Student: The target is bacterial aspartate 1-decarboxylase: MAYRKMLKSKIHRACVTQADLDYEGSITISPELLKAANILPYEAVNVWNITAGTRFETYAITGEKGSTDICVNGAAAHLVTPGDLVIIASFTQILEEDCAAHEPTVVFVDQFNRLKEIRPERIGVKNKIPCSA

The starting binder is a nanobody: EVQLVESGGGLVQPGRSLTLSCAASGFISRFNIMGWYRQAPGKQRELVAAIIVAYTNYADSVKGRFTISRDNAKNSIYLQMNSLRPEDTALYYCARWRSSRLDGEPDYWGQGTQVTVSS

This is the structural model for those sequences.
């Protein structure tokens, strides 16, 4: 049996609201977005900074309910600036025979990081929604 | 095409629990928003709960008492209603959204199942 590392979910074009060098390394994300993207507290995530072109791996921690903040904490804070647009991606191992039926979840947010839409990955969709910064 | 059939309604005493079921006869993706509405006599139909994938949303009046769940293998959703109150008395409708947008509206409805909470 072979496993393949497959995209599980992504939060698409979220706006970084805070970068905190003096906090323990993590990315703070609201419980609503974590649940929509099926990301657990302490789960490893990749952050792809569309604005700056940087990328890093960290782990998710739960922000306050209803908060629109996305805070990059710790040393990774050097890799972002508030106002940057990011993709927060999670991955999982899928048995090779199950991969054809696998549908990654894409979570879309508005310019204030509020949940807008949850759907599977779609080919050819181009949406550039600027963050209000 | 898609038919939604609710079941599980009835007469119950305040403080008791009831589980509503909704079975769909057509294909329902986990990315279709599914949910429950209710309409009390003389009132407008209101959203009670909705689910897409694992994300759930509830009306303020039922938070902490009601739980929506989904079983994709059975093509069904459920509403667990705990600590029922007389003001929960209503006709409960299962609904499906065509759009995956959370600000959309349902395009398919069931016939409804009556829930009556009285002493």
């Amino acid at each position: 049996m072979a496993y393949r590392k497959m995209l599980k979910s992504k939060i698409h074009r979220a706006c970084v609201t805070q970068a905190d060098l003096d906090y323990e390394g993590s990315i703070t994300i609201s419980p609503e977005l974590l649940k929509a993207a099926n990301i657990l507290p302490y789960e490893a995530v990749n952050v792809w900074n569309i604005t700056a072109g940087t990328r890093f791996e960290t782990y998710a921690i739960t922000g306050e309910k209803g908060s629109t903040d996305i805070c990059v904490n710790g040393a990774a804070a050097h890799l972002v600036t508030p106002g940057d647009l990011v993709i927060i991606a999670s991955f999982t191992q899928i048995l090779e025979e199950d991969c054809a039926a696998h549908e990654p979840t894409v979570v879309f947010v508005d310019q204030f990081n509020r949940l807008k839409e949850i759907r599977p990955e779609r080919i050819g969709v181009k949406n550039k929604i600027p963050c209000s910064a | 095409e898609v038919q939604l059939v609710e079941s599980g309604g009835g007469l119950v005493q305040p403080g008791r629990s009831l589980t509503l079921s909704c079975a769909a006869s057509g294909f329902i993706s986990r990315f279709n928003i599914m949910g429950w509405y209710r309409q009390a006599p003389g009132k407008q139909r209101e959203l009670v709960a909705a689910i897409i994938v694992a994300y759930t949303n509830y009306a303020d009046s039922v938070k902490g008492r009601f739980t929506i769940s989904r079983d994709n293998a059975k093509n069904s959703i459920y509403l667990q209603m705990n600590s029922l109150r007389p003001e929960d008395t209503a006709l409960y409708y299962c609904a499906r959204w065509r759009s995956s947008r959370l600000d959309g509206e349902p395009d398919y409805w069931g016939q409804g199942t009556q829930v009556t909470v009285s002493s």

How does it sit?

Tutor: All structures and binding changes here are computational predictions, not observations. In the binder's CDR1, F31 lies against target E103, T105, R119 and P120. In CDR2, I52 meets target I118, while Y55 rests on E32, A36, L115 and I118. CDR3 follows target residues L115 to E117, with a backbone hydrogen bond joining binder L102 to target K116.

Student: With that design as the parent, what do V53→N and L102→Y do?

Tutor: V53 grazes target I118, and L102 contacts L115 and K116. The pair is predicted to impair binding severely. No reliable pose emerges, and the two effects cannot be separated.

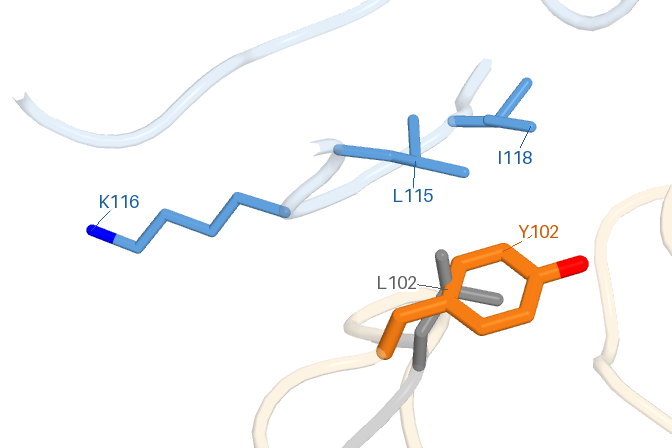
L102→Y near target L115, K116 and I118, with the old side chain gray, the new one orange and target residues blue. Here and below, any dashes link polar atoms that lie close in one sampled model; the text goes by what most predictions agree on, which may be fewer bonds.

Student: What about R101→G? The arginine leans on target E117 but sits near the positive K116.

Tutor: It is computed to be very unfavorable, with no dependable pose. Losing the arginine beside E117 and loosening the loop may outweigh any relief from repulsion.

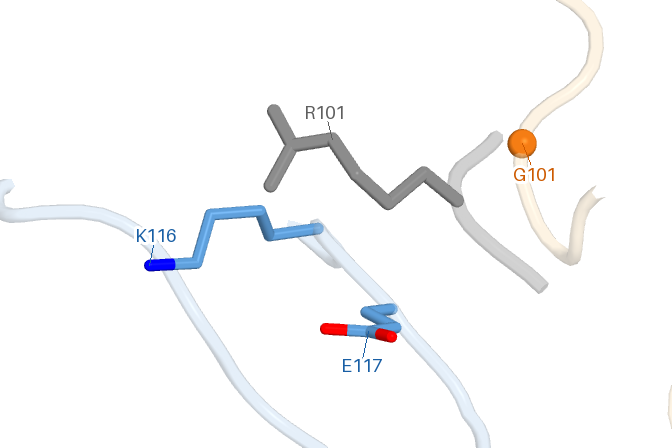
R101→G beside target K116 and E117.

Student: And R101→L at that same spot, with V53→I next to target I118?

Tutor: This is predicted to be strongly deleterious too, and its placement is uncertain. Both variants lacking R101 suffer, suggesting that the arginine is useful, though V53→I may contribute here.

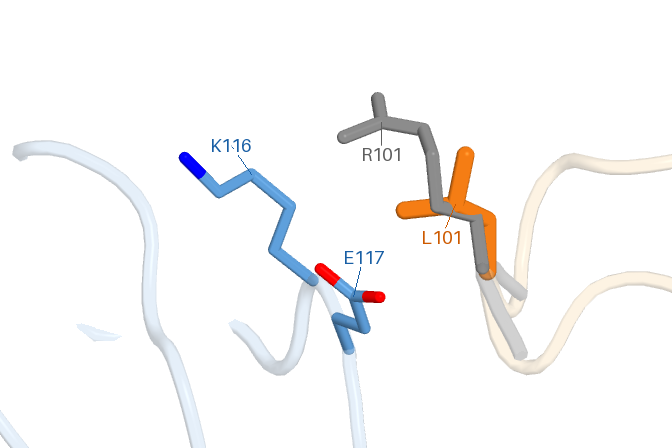
R101→L beside target K116 and E117.

Student: How do R30→K and S100→Y fare? R30 hydrogen-bonds to the backbone of target E103, and S100 to target E117.

Tutor: Together they are predicted to improve binding, and this variant becomes the parent. K30 only brushes E103, while Y100 spreads over target E117, R119 and P120, and binder R101 stops resting on E117. The ring's broad contact plausibly repays the lost hydrogen bonds, but neither change is isolated.

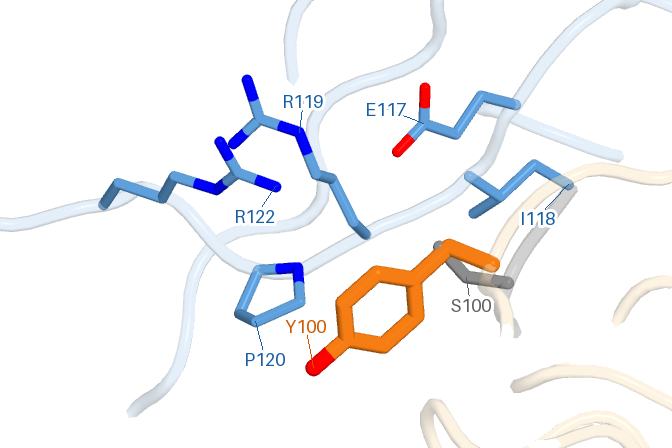
S100→Y with target E117, I118, R119, P120 and R122.

Student: Suppose those positions change again, with K30→Y by target E103 and Y100→W over E117, R119 and P120?

Tutor: That is computed to be highly unfavorable. There is no trustworthy pose to explain it, though either larger side chain might crowd its site.

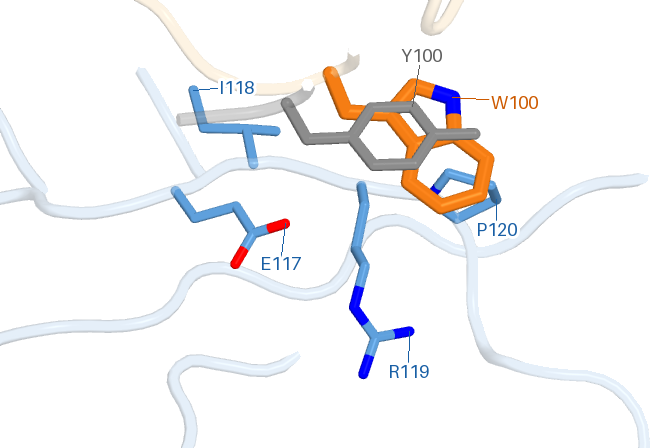
Y100→W with target E117, I118, R119 and P120.

Student: What of F31→I with L102→W?

Tutor: F31 covers the target patch around T105 and P120, and L102 sits on L115 and K116. The variant is predicted to impair binding greatly, and its contacts are unresolved. Position 31 may miss its ring, or tryptophan may be too bulky at 102.

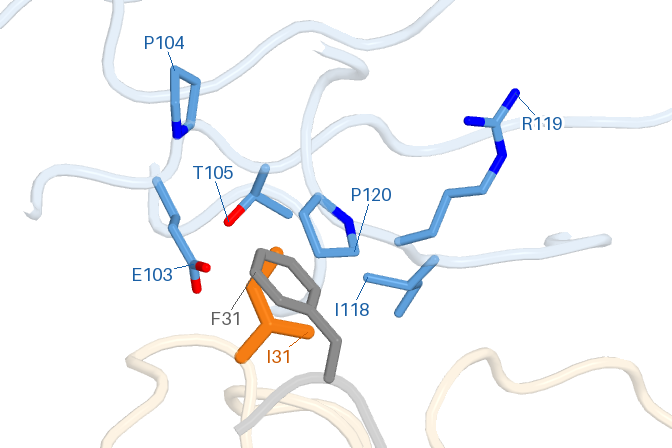
F31→I among target E103, T105, R119 and P120.

Student: And F31→Y with L102→M, facing those same two patches?

Tutor: The pair is predicted to be deleterious, though less drastically. No convincing pose results, so contacts cannot say why, but even chemically similar replacements apparently carry a cost.

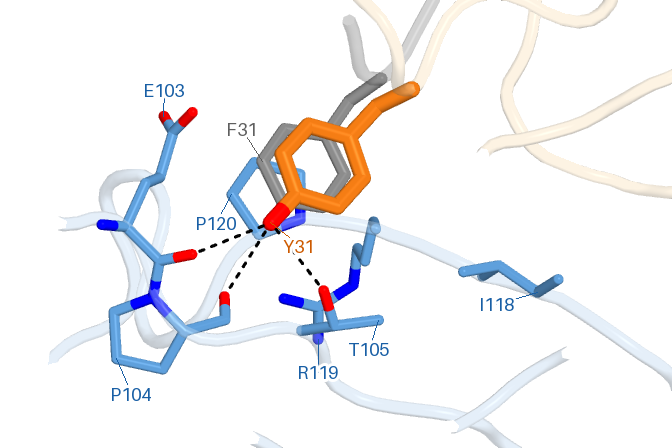
F31→Y among target E103, T105, R119 and P120.

Student: What does F31→E do alone, replacing the ring that touches target E103 and R119?

Tutor: It is computed to be very unfavorable, leaving no credible pose. Glutamate could in principle pair with R119, but it probably loses too much nonpolar contact and may repel E103.

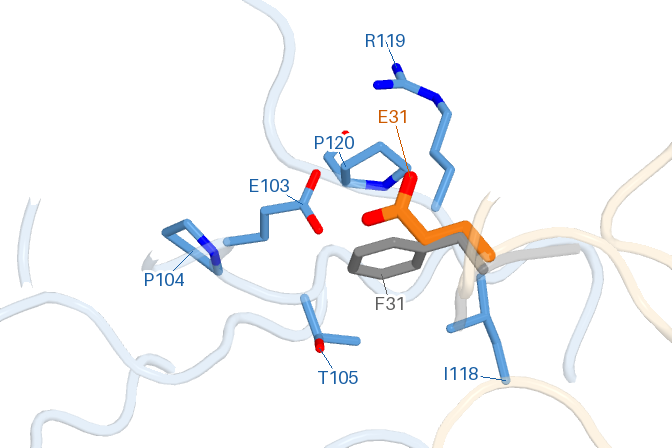
F31→E, overlaid on the parent's pose, near target E103, T105, R119 and P120.

Student: How about F31→W with V53→A?

Tutor: F31 still occupies that patch, and V53 lightly touches target T105 and I118. This combination is predicted to be beneficial and becomes the parent. W31 keeps the old ring's contacts and adds a hydrogen bond to target E103. A53 makes no lasting contact, while binder Y100 and L102 both now reach target I118. The indole offers a broad face and an NH donor, and alanine may let the loops settle closer, so either change could be responsible.

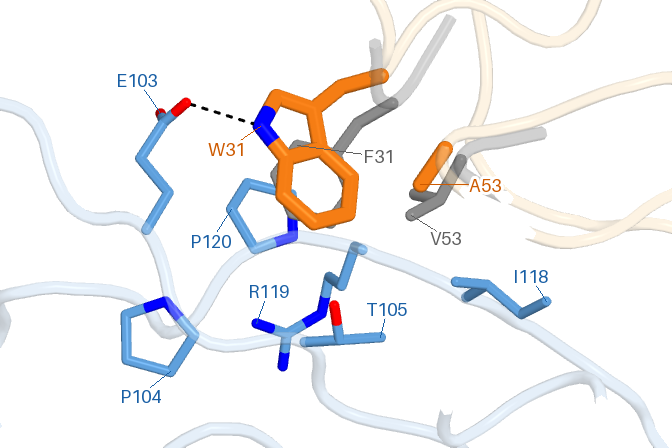
F31→W and V53→A with target E103, T105, I118, R119 and P120.

Student: Binder Y55 now hydrogen-bonds to target E32 and lies against E32, K35, A36, L115 and I118. What happens with Y55→F?

Tutor: The change is predicted to impair binding. F55 retains the other contacts but loses E32 entirely, which suggests that the tyrosine hydroxyl helps secure the ring to this target helix.

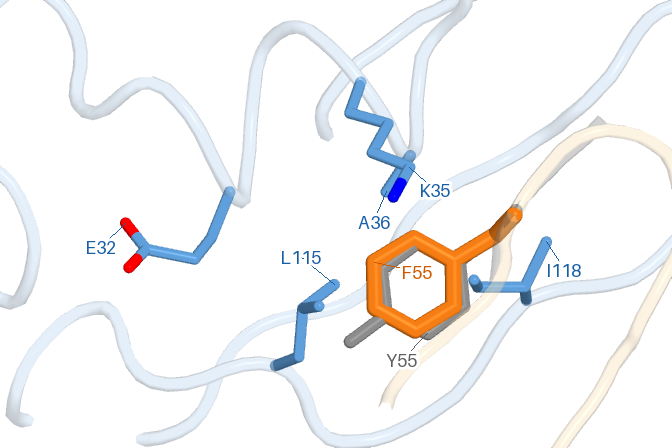
Y55→F with target E32, K35, A36, L115 and I118.

Student: And L102→D, where leucine now touches target L115, K116 and I118?

Tutor: It is predicted to be highly deleterious, and the binder cannot be placed reliably. Despite the nearby lysine, a short, charged side chain probably pays heavily for shedding water against this largely nonpolar surface.

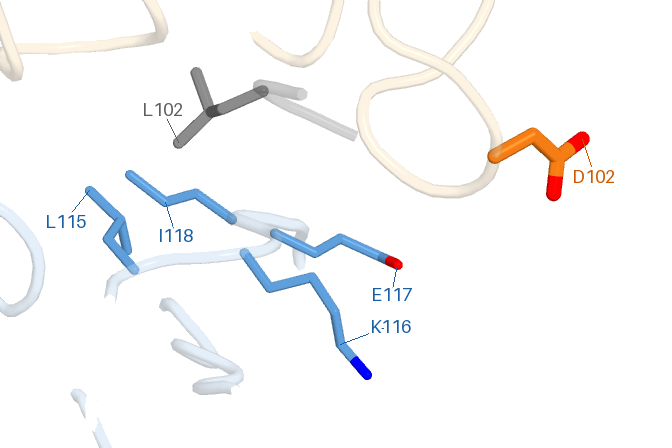
L102→D, overlaid on the parent's pose, near target L115, K116, E117 and I118.

Student: What about W31→Y? The tryptophan bonds to target E103 and covers T105, R119 and P120.

Tutor: That is computed to be strongly unfavorable. Y31 covers the same residues and hydrogen-bonds to T105 and the E103 backbone. Elsewhere, however, binder Y55 loses target E32, and binder Y100 loses target I118. Satisfying the tyrosine may shift the whole binder, so new local bonds need not mean a better interface.

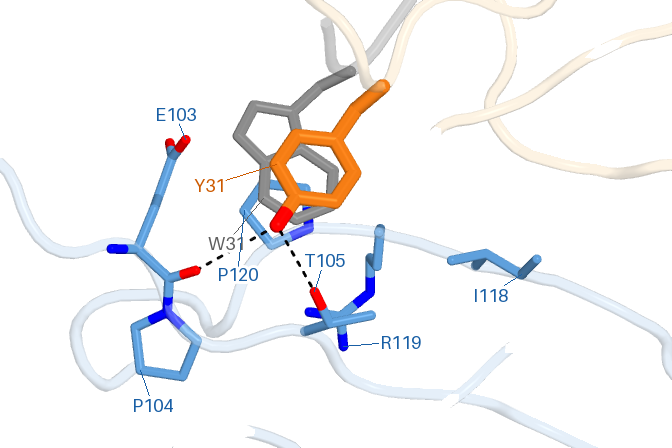
W31→Y among target E103, T105, R119 and P120.

Student: How does L102→Y do by itself, at the site formed by target L115, K116 and I118?

Tutor: It is predicted to impair binding sharply. Y102 keeps the backbone bond to K116, but its side chain rests only on L115. Again binder Y55 parts from target E32, and Y100 from I118. The long, flat ring seems to fit less well than branched leucine, disturbing other contacts.

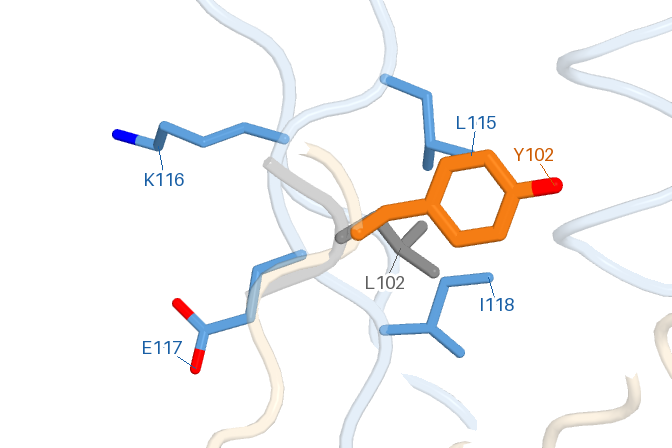
L102→Y beside target L115, K116, E117 and I118.

Student: What follows from W31→L with I52→K?

Tutor: W31 spans the target patch from E103 to P120, and I52 touches I118. The variant is computed to be very unfavorable and has no settled pose. Leucine lacks the indole's breadth and donor, while lysine brings charge to a nonpolar contact; either could explain it.

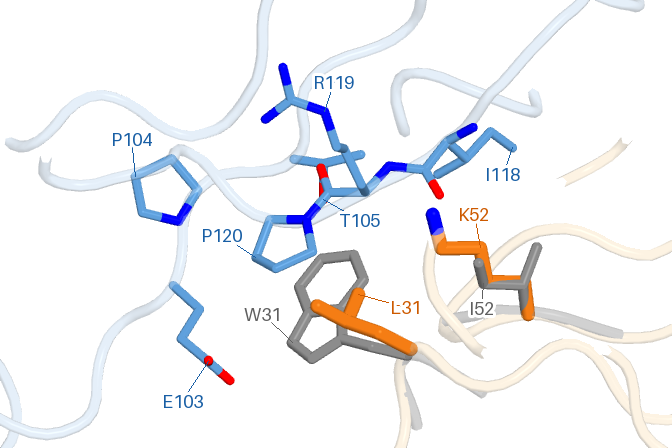
W31→L and I52→K, overlaid on the parent's pose, with target E103, T105, I118, R119 and P120.

Student: And I52→Y alone, at that contact with target I118?

Tutor: This is predicted to be severely deleterious, with the pose left in doubt. My inference is that the space beside I118 suits a compact, nonpolar side chain.

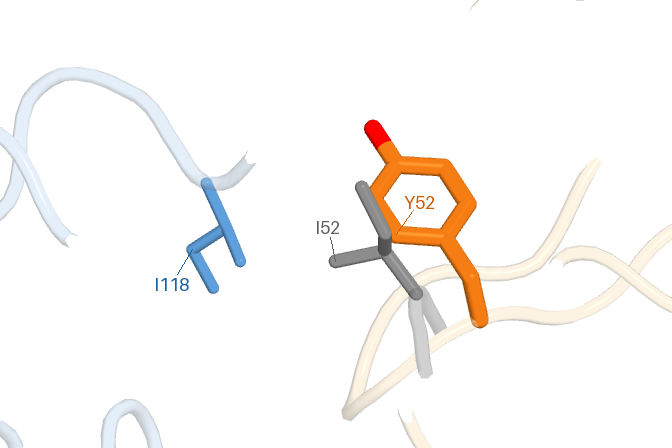
I52→Y beside target I118.

Student: Binder T56 has a backbone hydrogen bond with target K35. What does T56→D do?

Tutor: It is computed to be favorable, and the variant becomes the parent. D56 forms a salt bridge with K35. Since this is the only change, pairing a carboxylate with the positive lysine is the likely source of the gain.

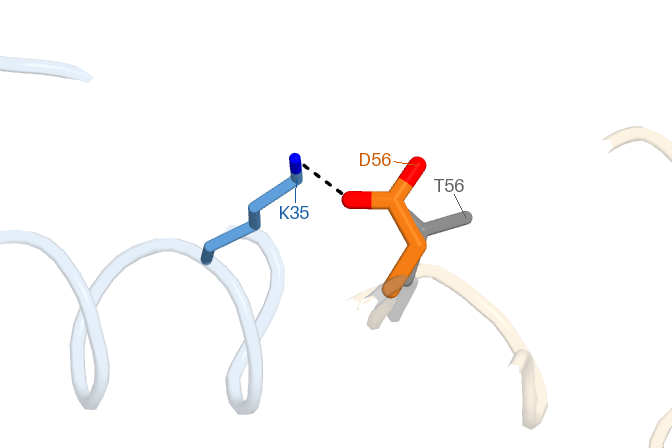
T56→D beside target K35.

Student: What about Y55→W with L102→D?

Tutor: Y55 bonds to target E32 and touches A36, and both it and L102 contact target L115 and I118. The pair is predicted to impair binding greatly, with no reliable pose. L102→D is already very costly alone in the earlier parent, so this says little about tryptophan at 55.

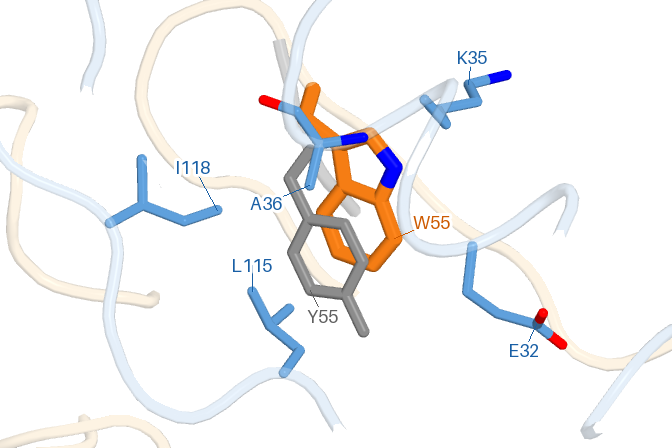
Y55→W with target E32, K35, A36, L115 and I118.

Student: Which design is best overall?

Tutor: The one carrying R30→K, F31→W, V53→A, T56→D and S100→Y: EVQLVESGGGLVQPGRSLTLSCAASGFISKWNIMGWYRQAPGKQRELVAAIIAAYDNYADSVKGRFTISRDNAKNSIYLQMNSLRPEDTALYYCARWRSYRLDGEPDYWGQGTQVTVSS

Together these changes are predicted to improve binding greatly over the start, with moderate confidence in the modelled interface.

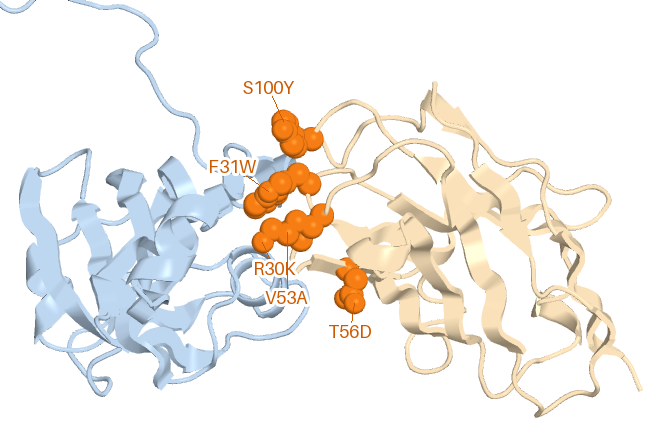
The final complex, with the target pale blue, the binder pale orange and side chains that differ from the start as orange spheres.

Student: So what does this target want from a binder?

Tutor: The predictions favor close packing along target L115 to P120, with binder I52, Y55, Y100 and L102 gathered around I118. They favor medium-sized aliphatic side chains at 52 and 102, tyrosine at 100, and tryptophan at 31 over target T105, R119 and P120. Polar pairings complete the fit: binder W31 with target E103, the Y55 hydroxyl with E32, D56 with K35, and the L102 backbone with K116.

They argue against charge or large rings at 52 and 102, glutamate or tyrosine at 31, removing the hydroxyl at 55, and discarding binder R101 merely because a like charge is nearby. At 31 and 102 especially, they favor side chains that fit locally while preserving the contacts of the other loops.